Side-chain changes in a nanobody against a DUF5611 protein

The target was a DUF5611 domain-containing protein from Cuniculiplasma: MREYPVKKGYKTDVSTVMEKVGKFAKDAKANGEIITFTLPGLKKVDVECGKKNLFISTETDETYKEPMNSIKIFNNLLLELTGFDSKERKKRFSKL

The starting nanobody, numbered sequentially rather than by an antibody scheme, was: EVQLVESGGGLVQAGGSLRLSCVASGITISDDAMAWYRQPPGNERDWVATIWPRATYYADSVKGRFTVSRDNAKNTLYLQMNSLEPEDTATYYCWDVDDDIWGQGTLVTVSS

Predicted structure:
Amino acid sequence: MREYPVKKGYKTDVSTVMEKVGKFAKDAKANGEIITFTLPGLKKVDVECGKKNLFISTETDETYKEPMNSIKIFNNLLLELTGFDSKERKKRFSKL
Amino acid sequence: EVQLVESGGGLVQAGGSLRLSCVASGITISDDAMAWYRQPPGNERDWVATIWPRATYYADSVKGRFTVSRDNAKNTLYLQMNSLEPEDTATYYCWDVDDDIWGQGTLVTVSS
Repeated sequence: MREYPVKKGYKTDVSTVMEKVGKFAKDAKANGEIITFTLPGLKKVDVECGKKNLFISTETDETYKEPMNSIKIFNNLLLELTGFDSKERKKRFSKL
Repeated sequence: EVQLVESGGGLVQAGGSLRLSCVASGITISDDAMAWYRQPPGNERDWVATIWPRATYYADSVKGRFTVSRDNAKNTLYLQMNSLEPEDTATYYCWDVDDDIWGQGTLVTVSS
């Protein structure tokens, strides 16, 4: 799982995250603090709701024919859940 | 500051091989969705291959001939191109999909 910091003012409780995931996936299911669903080209996405962060893992479908679409959808989900895009995450939380 | 720089292009005969490199500086690409695109002369950019994060994807026209890979220690994306055909003639670009950063391209010319 990869840890994703969440922007100040964004909530990480299961109920809030589940509602946001529901904008992207209709098959989302919560088991405790973990929300599991699929997206186009991703046969499994797990979102673990931490106290201040989210922990996310994916299982890709290498046979899916539109991986650029899958990447776009996943990045839009991350932005919705965390409030940060990839550039912001690298600027704030990565080192080179 | 942030740059993707492609290299390894050149002139090659049909049936030959080339290995393209895309070196990233100012960012790390090790966990990013990365792609190769190509622009044939007088045409639009076409998708070639994607790596995300470890899964690889290919356009039907290059499947079995091209291999995308990366070396995290060198912050570098690769495209191994085998069994090259004249139709593979294009400028090849790497793209950091997550950060929306393009390289300037490297020209591959495949002669018959």

All structures and binding effects described here were computed, not measured.

Step 1. Predicted affinity for the A55→L variant fell far below that of the starting nanobody, which remained the working design. The CDR2 alanine had rested against target T60 and E62, whereas leucine yielded no reliable model of the complex. The larger, branched side chain may have lacked room.

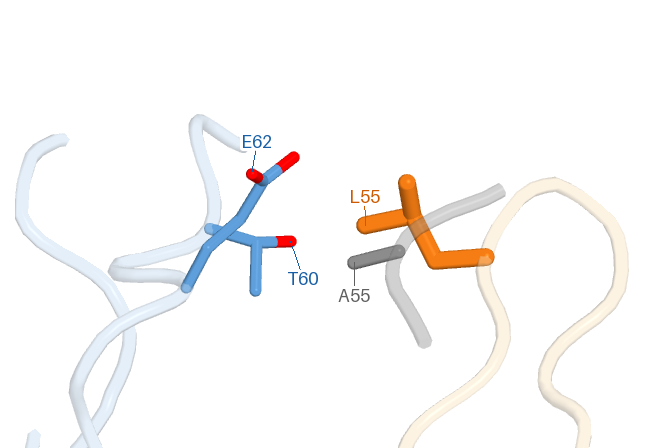
A55→L with target T60 and E62, showing the old side chain in gray, the new one in orange and target residues in blue. Here and below, any dashes link polar atoms that lie close in one sampled model; the description keeps to bonds found in a majority of the models.

Step 2. Given I27→F, the binder was expected to bind far worse. This CDR1 isoleucine had made no consistent contact with the target, and the variant could not be placed with confidence, so the contacts left the loss unexplained.

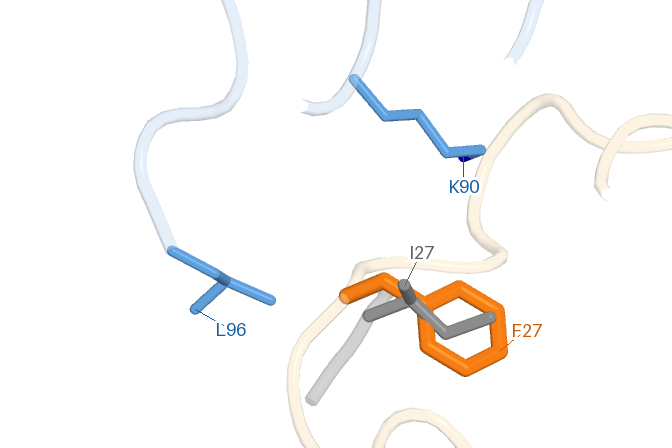
I27→F with target K90 and L96.

Step 3. When I27→R was made, predicted binding went down. The arginine lay against target K90, bringing positive charges together. Repulsion may have outweighed the new contacts that binder D32 and D98 made with that lysine, although it could not explain the earlier loss with phenylalanine.

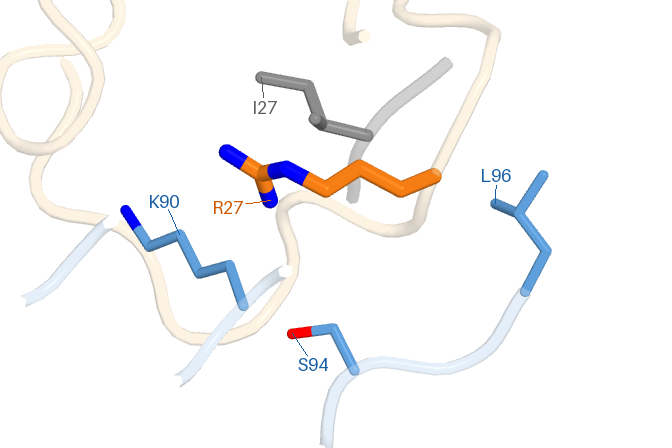
I27→R with target K90, S94 and L96.

Step 4. Binding was next computed for A55→M + D96→N, and the result was a large loss. No dependable binding geometry emerged. Methionine added bulk where alanine had met target T60 and E62, while asparagine removed the charge behind a CDR3 salt bridge to target K90. Either change could have been responsible.

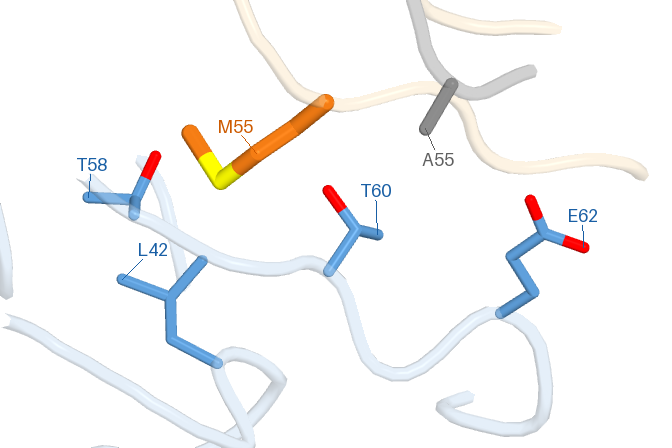
A55→M with target L42, T58, T60 and E62.

Step 5. In models of the complex, the A33→L + W52→H variant bound far less favorably than the working design. Binder A33 had touched target I71, and binder W52 had spread across target L42, S70, I71 and F74. The variant's placement was uncertain, and the effects of enlarging one side chain and shrinking the other could not be separated.

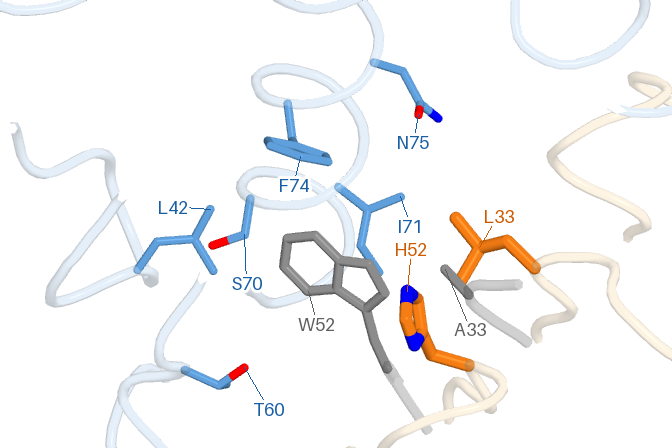
A33→L + W52→H with target L42, T60, S70, I71, F74 and N75.

Step 6. Predicted affinity for A33→P + P53→L rose sharply, and both changes entered the working design. Proline kept the alanine's contact with target I71. In CDR2, leucine reached target T58 and T60 from a position that had lacked a regular partner. Binder D32 settled against target K90 and binder D98 against target S86, while binder D99 let go of target S86 and K87. A stiffer CDR1 or the added CDR2 packing might have helped, but neither change was tried alone.

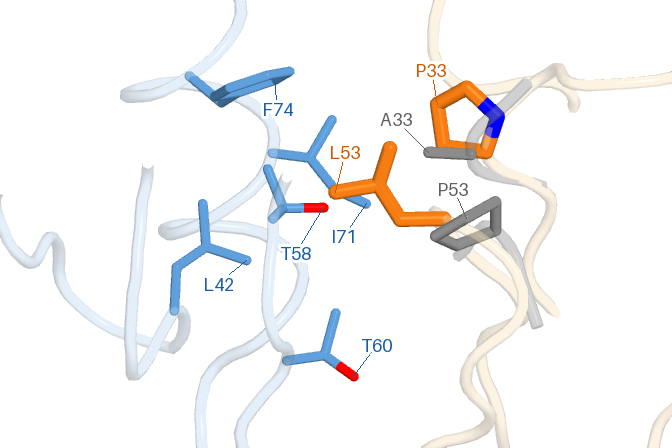
A33→P + P53→L with target L42, T58, T60, I71 and F74.

Step 7. Given T50→E, the binder was expected to bind much worse. The CDR2 threonine had lain against target M68, and glutamate produced no trustworthy complex. A longer, charged side chain probably suited this nonpolar patch of helix poorly.

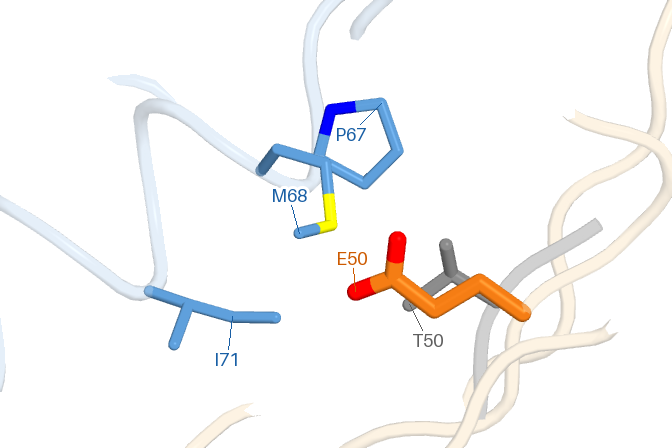
T50→E with target P67, M68 and I71.

Step 8. When T28→I was made, predicted binding stayed about level, and threonine was retained. The hydrogen bond to target K90 survived, as befitted a backbone interaction, but contact with target L96 disappeared. Binder D31 gained a salt bridge to target R2 while binder D96 lost its bridge to target K90, perhaps an even exchange.

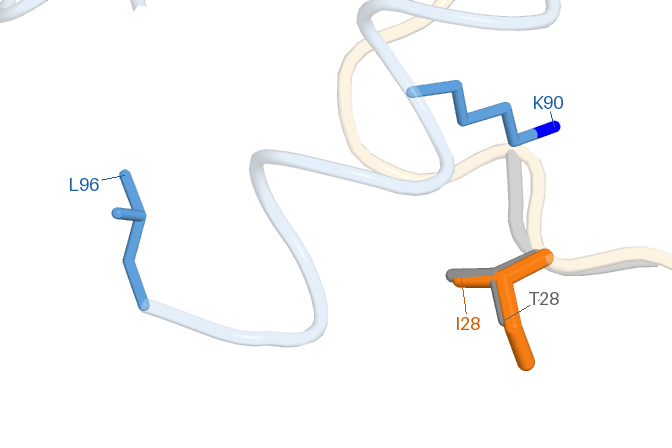
T28→I with target K90 and L96.

Step 9. Binding was computed for L53→Y + D96→N, and the result was a heavy loss. Where leucine had packed against target T58 and T60, tyrosine only grazed target Y4, T58 and F74. Asparagine reduced the salt bridge with target K90 to a glancing contact. Binder A35 and W47 also parted from target M68, suggesting a wider disturbance that could not be assigned to either change.

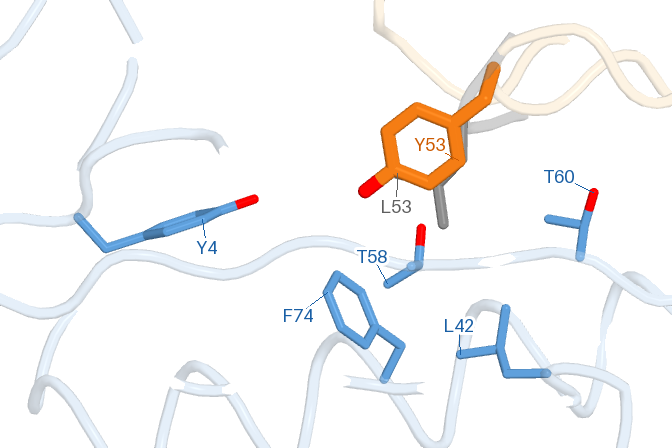
L53→Y with target Y4, L42, T58, T60 and F74.

Step 10. In the modelled complex, the L53→E variant bound about as favorably as the working design, which kept its leucine. Glutamate held on to target T60, possibly through its methylene groups, but not to T58. Binder A55 lost target T60 and binder V97 lost target M68. Position 53 evidently did not require a wholly nonpolar side chain.

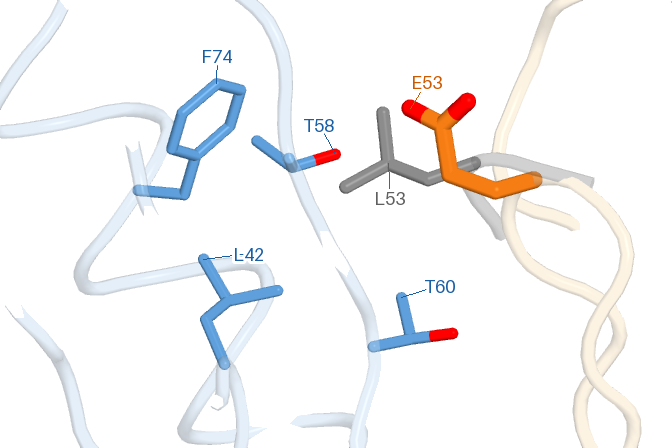
L53→E with target L42, T58, T60 and F74.

Step 11. Predicted affinity for W52→H alone dropped steeply. Tryptophan had covered target L42, S70, I71 and F74, of which the smaller, more polar histidine retained only I71. Binder L53 and V97 picked up target L42 and I71, respectively, but binder A35 and W47 came away from target M68. The broad indole ring appeared to supply a surface that its neighbors could not replace.

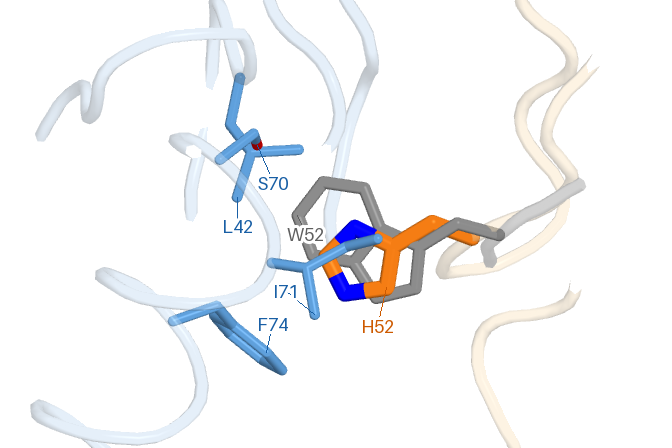
W52→H with target L42, S70, I71 and F74.

Step 12. Given L53→F, the binder was expected to bind far worse. Phenylalanine kept target T58 and traded T60 for F74. Binder T28 lost its backbone hydrogen bond to target K90, and binder A35 and W47 again left target M68. The resemblance to step 9 suggested that a rigid aromatic ring here shifted the nanobody out of its seat.

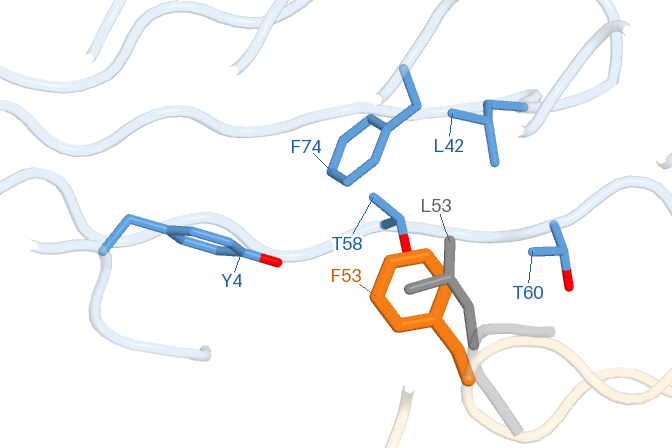
L53→F with target Y4, L42, T58, T60 and F74.

Step 13. When T50→M + Y57→W was made, predicted binding fell greatly. Methionine extended beyond target M68 to P67 and I71, while tryptophan kept the tyrosine's contact with target P67 but lost E62. Binder T28, A35 and W47 gave up interactions with target K90, M68 and P67, respectively. Extra bulk at one or both sites probably disrupted the surrounding fit.

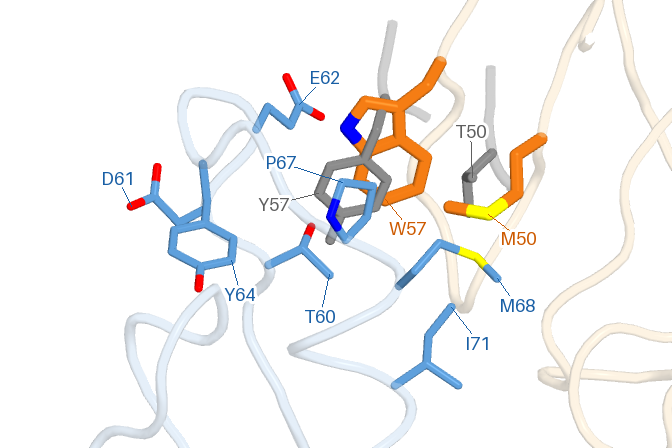
T50→M + Y57→W with target T60, D61, E62, Y64, P67, M68 and I71.

Step 14. Binding was computed for Y57→F, and the result was a gain, so the change was carried forward. Phenylalanine lay against target E62 and P67 just as tyrosine had, leaving the contacts silent on the cause. Removing the hydroxyl may have spared the cost of stripping water from a polar group.

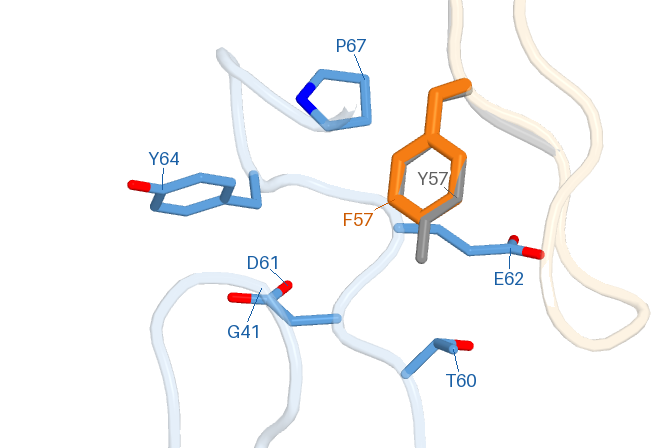
Y57→F with target G41, T60, D61, E62, Y64 and P67.

Step 15. In the modelled complex, the D98→S variant bound less favorably than the working design. The CDR3 aspartate had hydrogen-bonded to target N75 and rested on S86. Serine, apparently too short to keep that bond, merely brushed target S86 and K87. Binder W47 also lost target M68, and a new salt bridge from binder D31 to target R2 did not compensate.

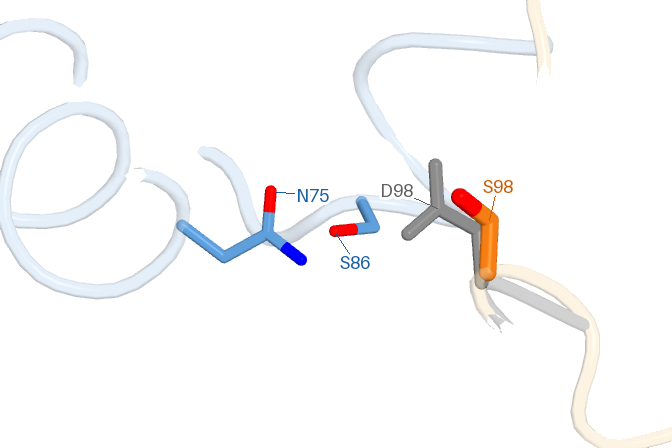
D98→S with target N75 and S86.

Step 16. Predicted affinity for A55→G went up, and glycine joined the working design. It only skimmed target T60 and E62, where alanine had packed, but binder T50 now reached target P67. Together with the losses in steps 1 and 4, this suggested that less bulk or more backbone freedom let CDR2 settle better.

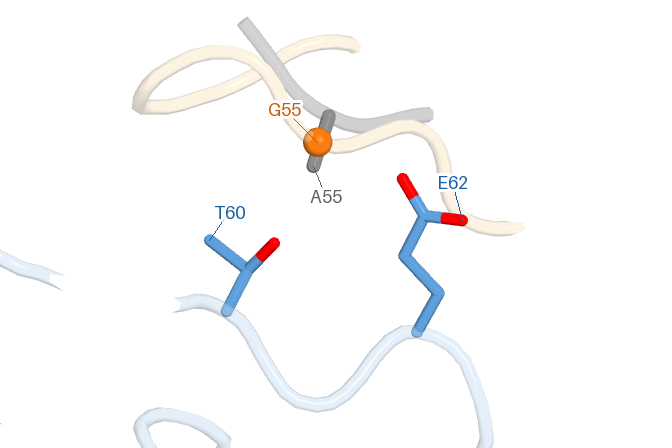
A55→G with target T60 and E62.

Step 17. Given L53→D, the binder was expected to bind worse, and leucine stayed. By then leucine lay against target L42, T58 and F74, and aspartate exchanged that packing for a salt bridge to target R2. Binder R54 gained contacts with target Y4 and T58 but approached the like charge of R2, while binder A35 lost target M68 and binder D96 lost its bridge to target K90. Since glutamate had been tolerated in an earlier design, short reach seemed a likelier cause than charge alone.

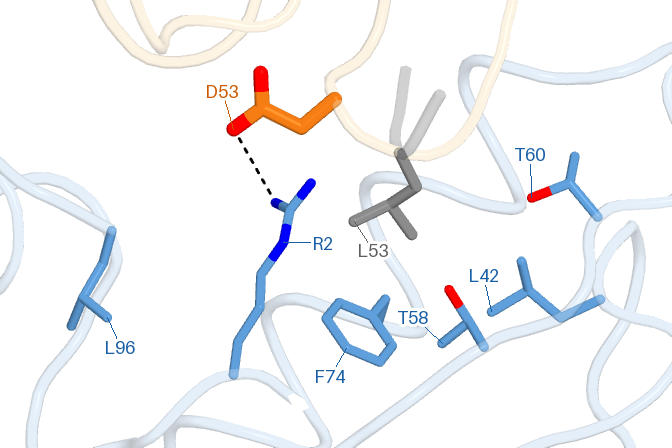
L53→D with target R2, L42, T58, T60, F74 and L96.

The best design carried A33→P + P53→L + A55→G + Y57→F. Its interface was modelled with confidence, and it was predicted to bind far better than the starting nanobody.

Its sequence was: EVQLVESGGGLVQAGGSLRLSCVASGITISDDPMAWYRQPPGNERDWVATIWLRGTFYADSVKGRFTVSRDNAKNTLYLQMNSLEPEDTATYYCWDVDDDIWGQGTLVTVSS

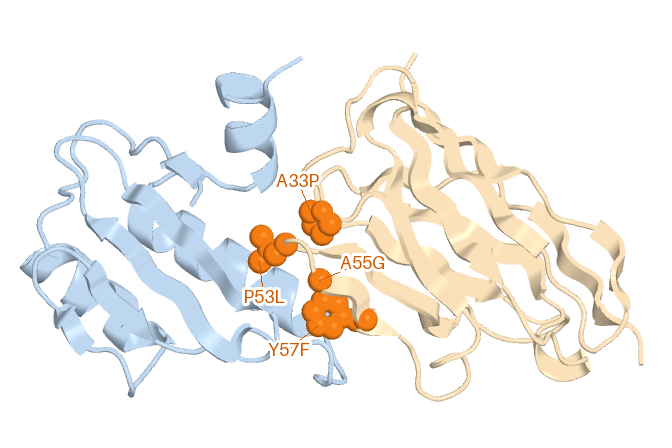
The final complex, with the target in pale blue, the binder in pale orange and side chains that differ from the start as orange spheres.

The predictions favored a closely fitted, largely nonpolar core over the target's helical P67, M68, I71 and F74. Binder position 52 called for the broad ring of tryptophan, with P33 also on target I71 and with A35, W47, T50, W95 and V97 gathered around target M68. Elsewhere in CDR2, the models preferred leucine at 53 (glutamate was comparable), glycine at 55 and phenylalanine at 57. On the polar side, the favored design paired binder D32, D96 and D99 with target K90, and binder D98 with target N75, although only D98 was changed in isolation.

The predictions disfavored phenylalanine or arginine at binder position 27, glutamate at 50, histidine at 52, an aromatic ring or aspartate at 53, bulk at 55, serine at 98, and joint enlargement of 50 and 57. New local contacts tended not to pay when binder A35 or W47 lost its hold on target M68.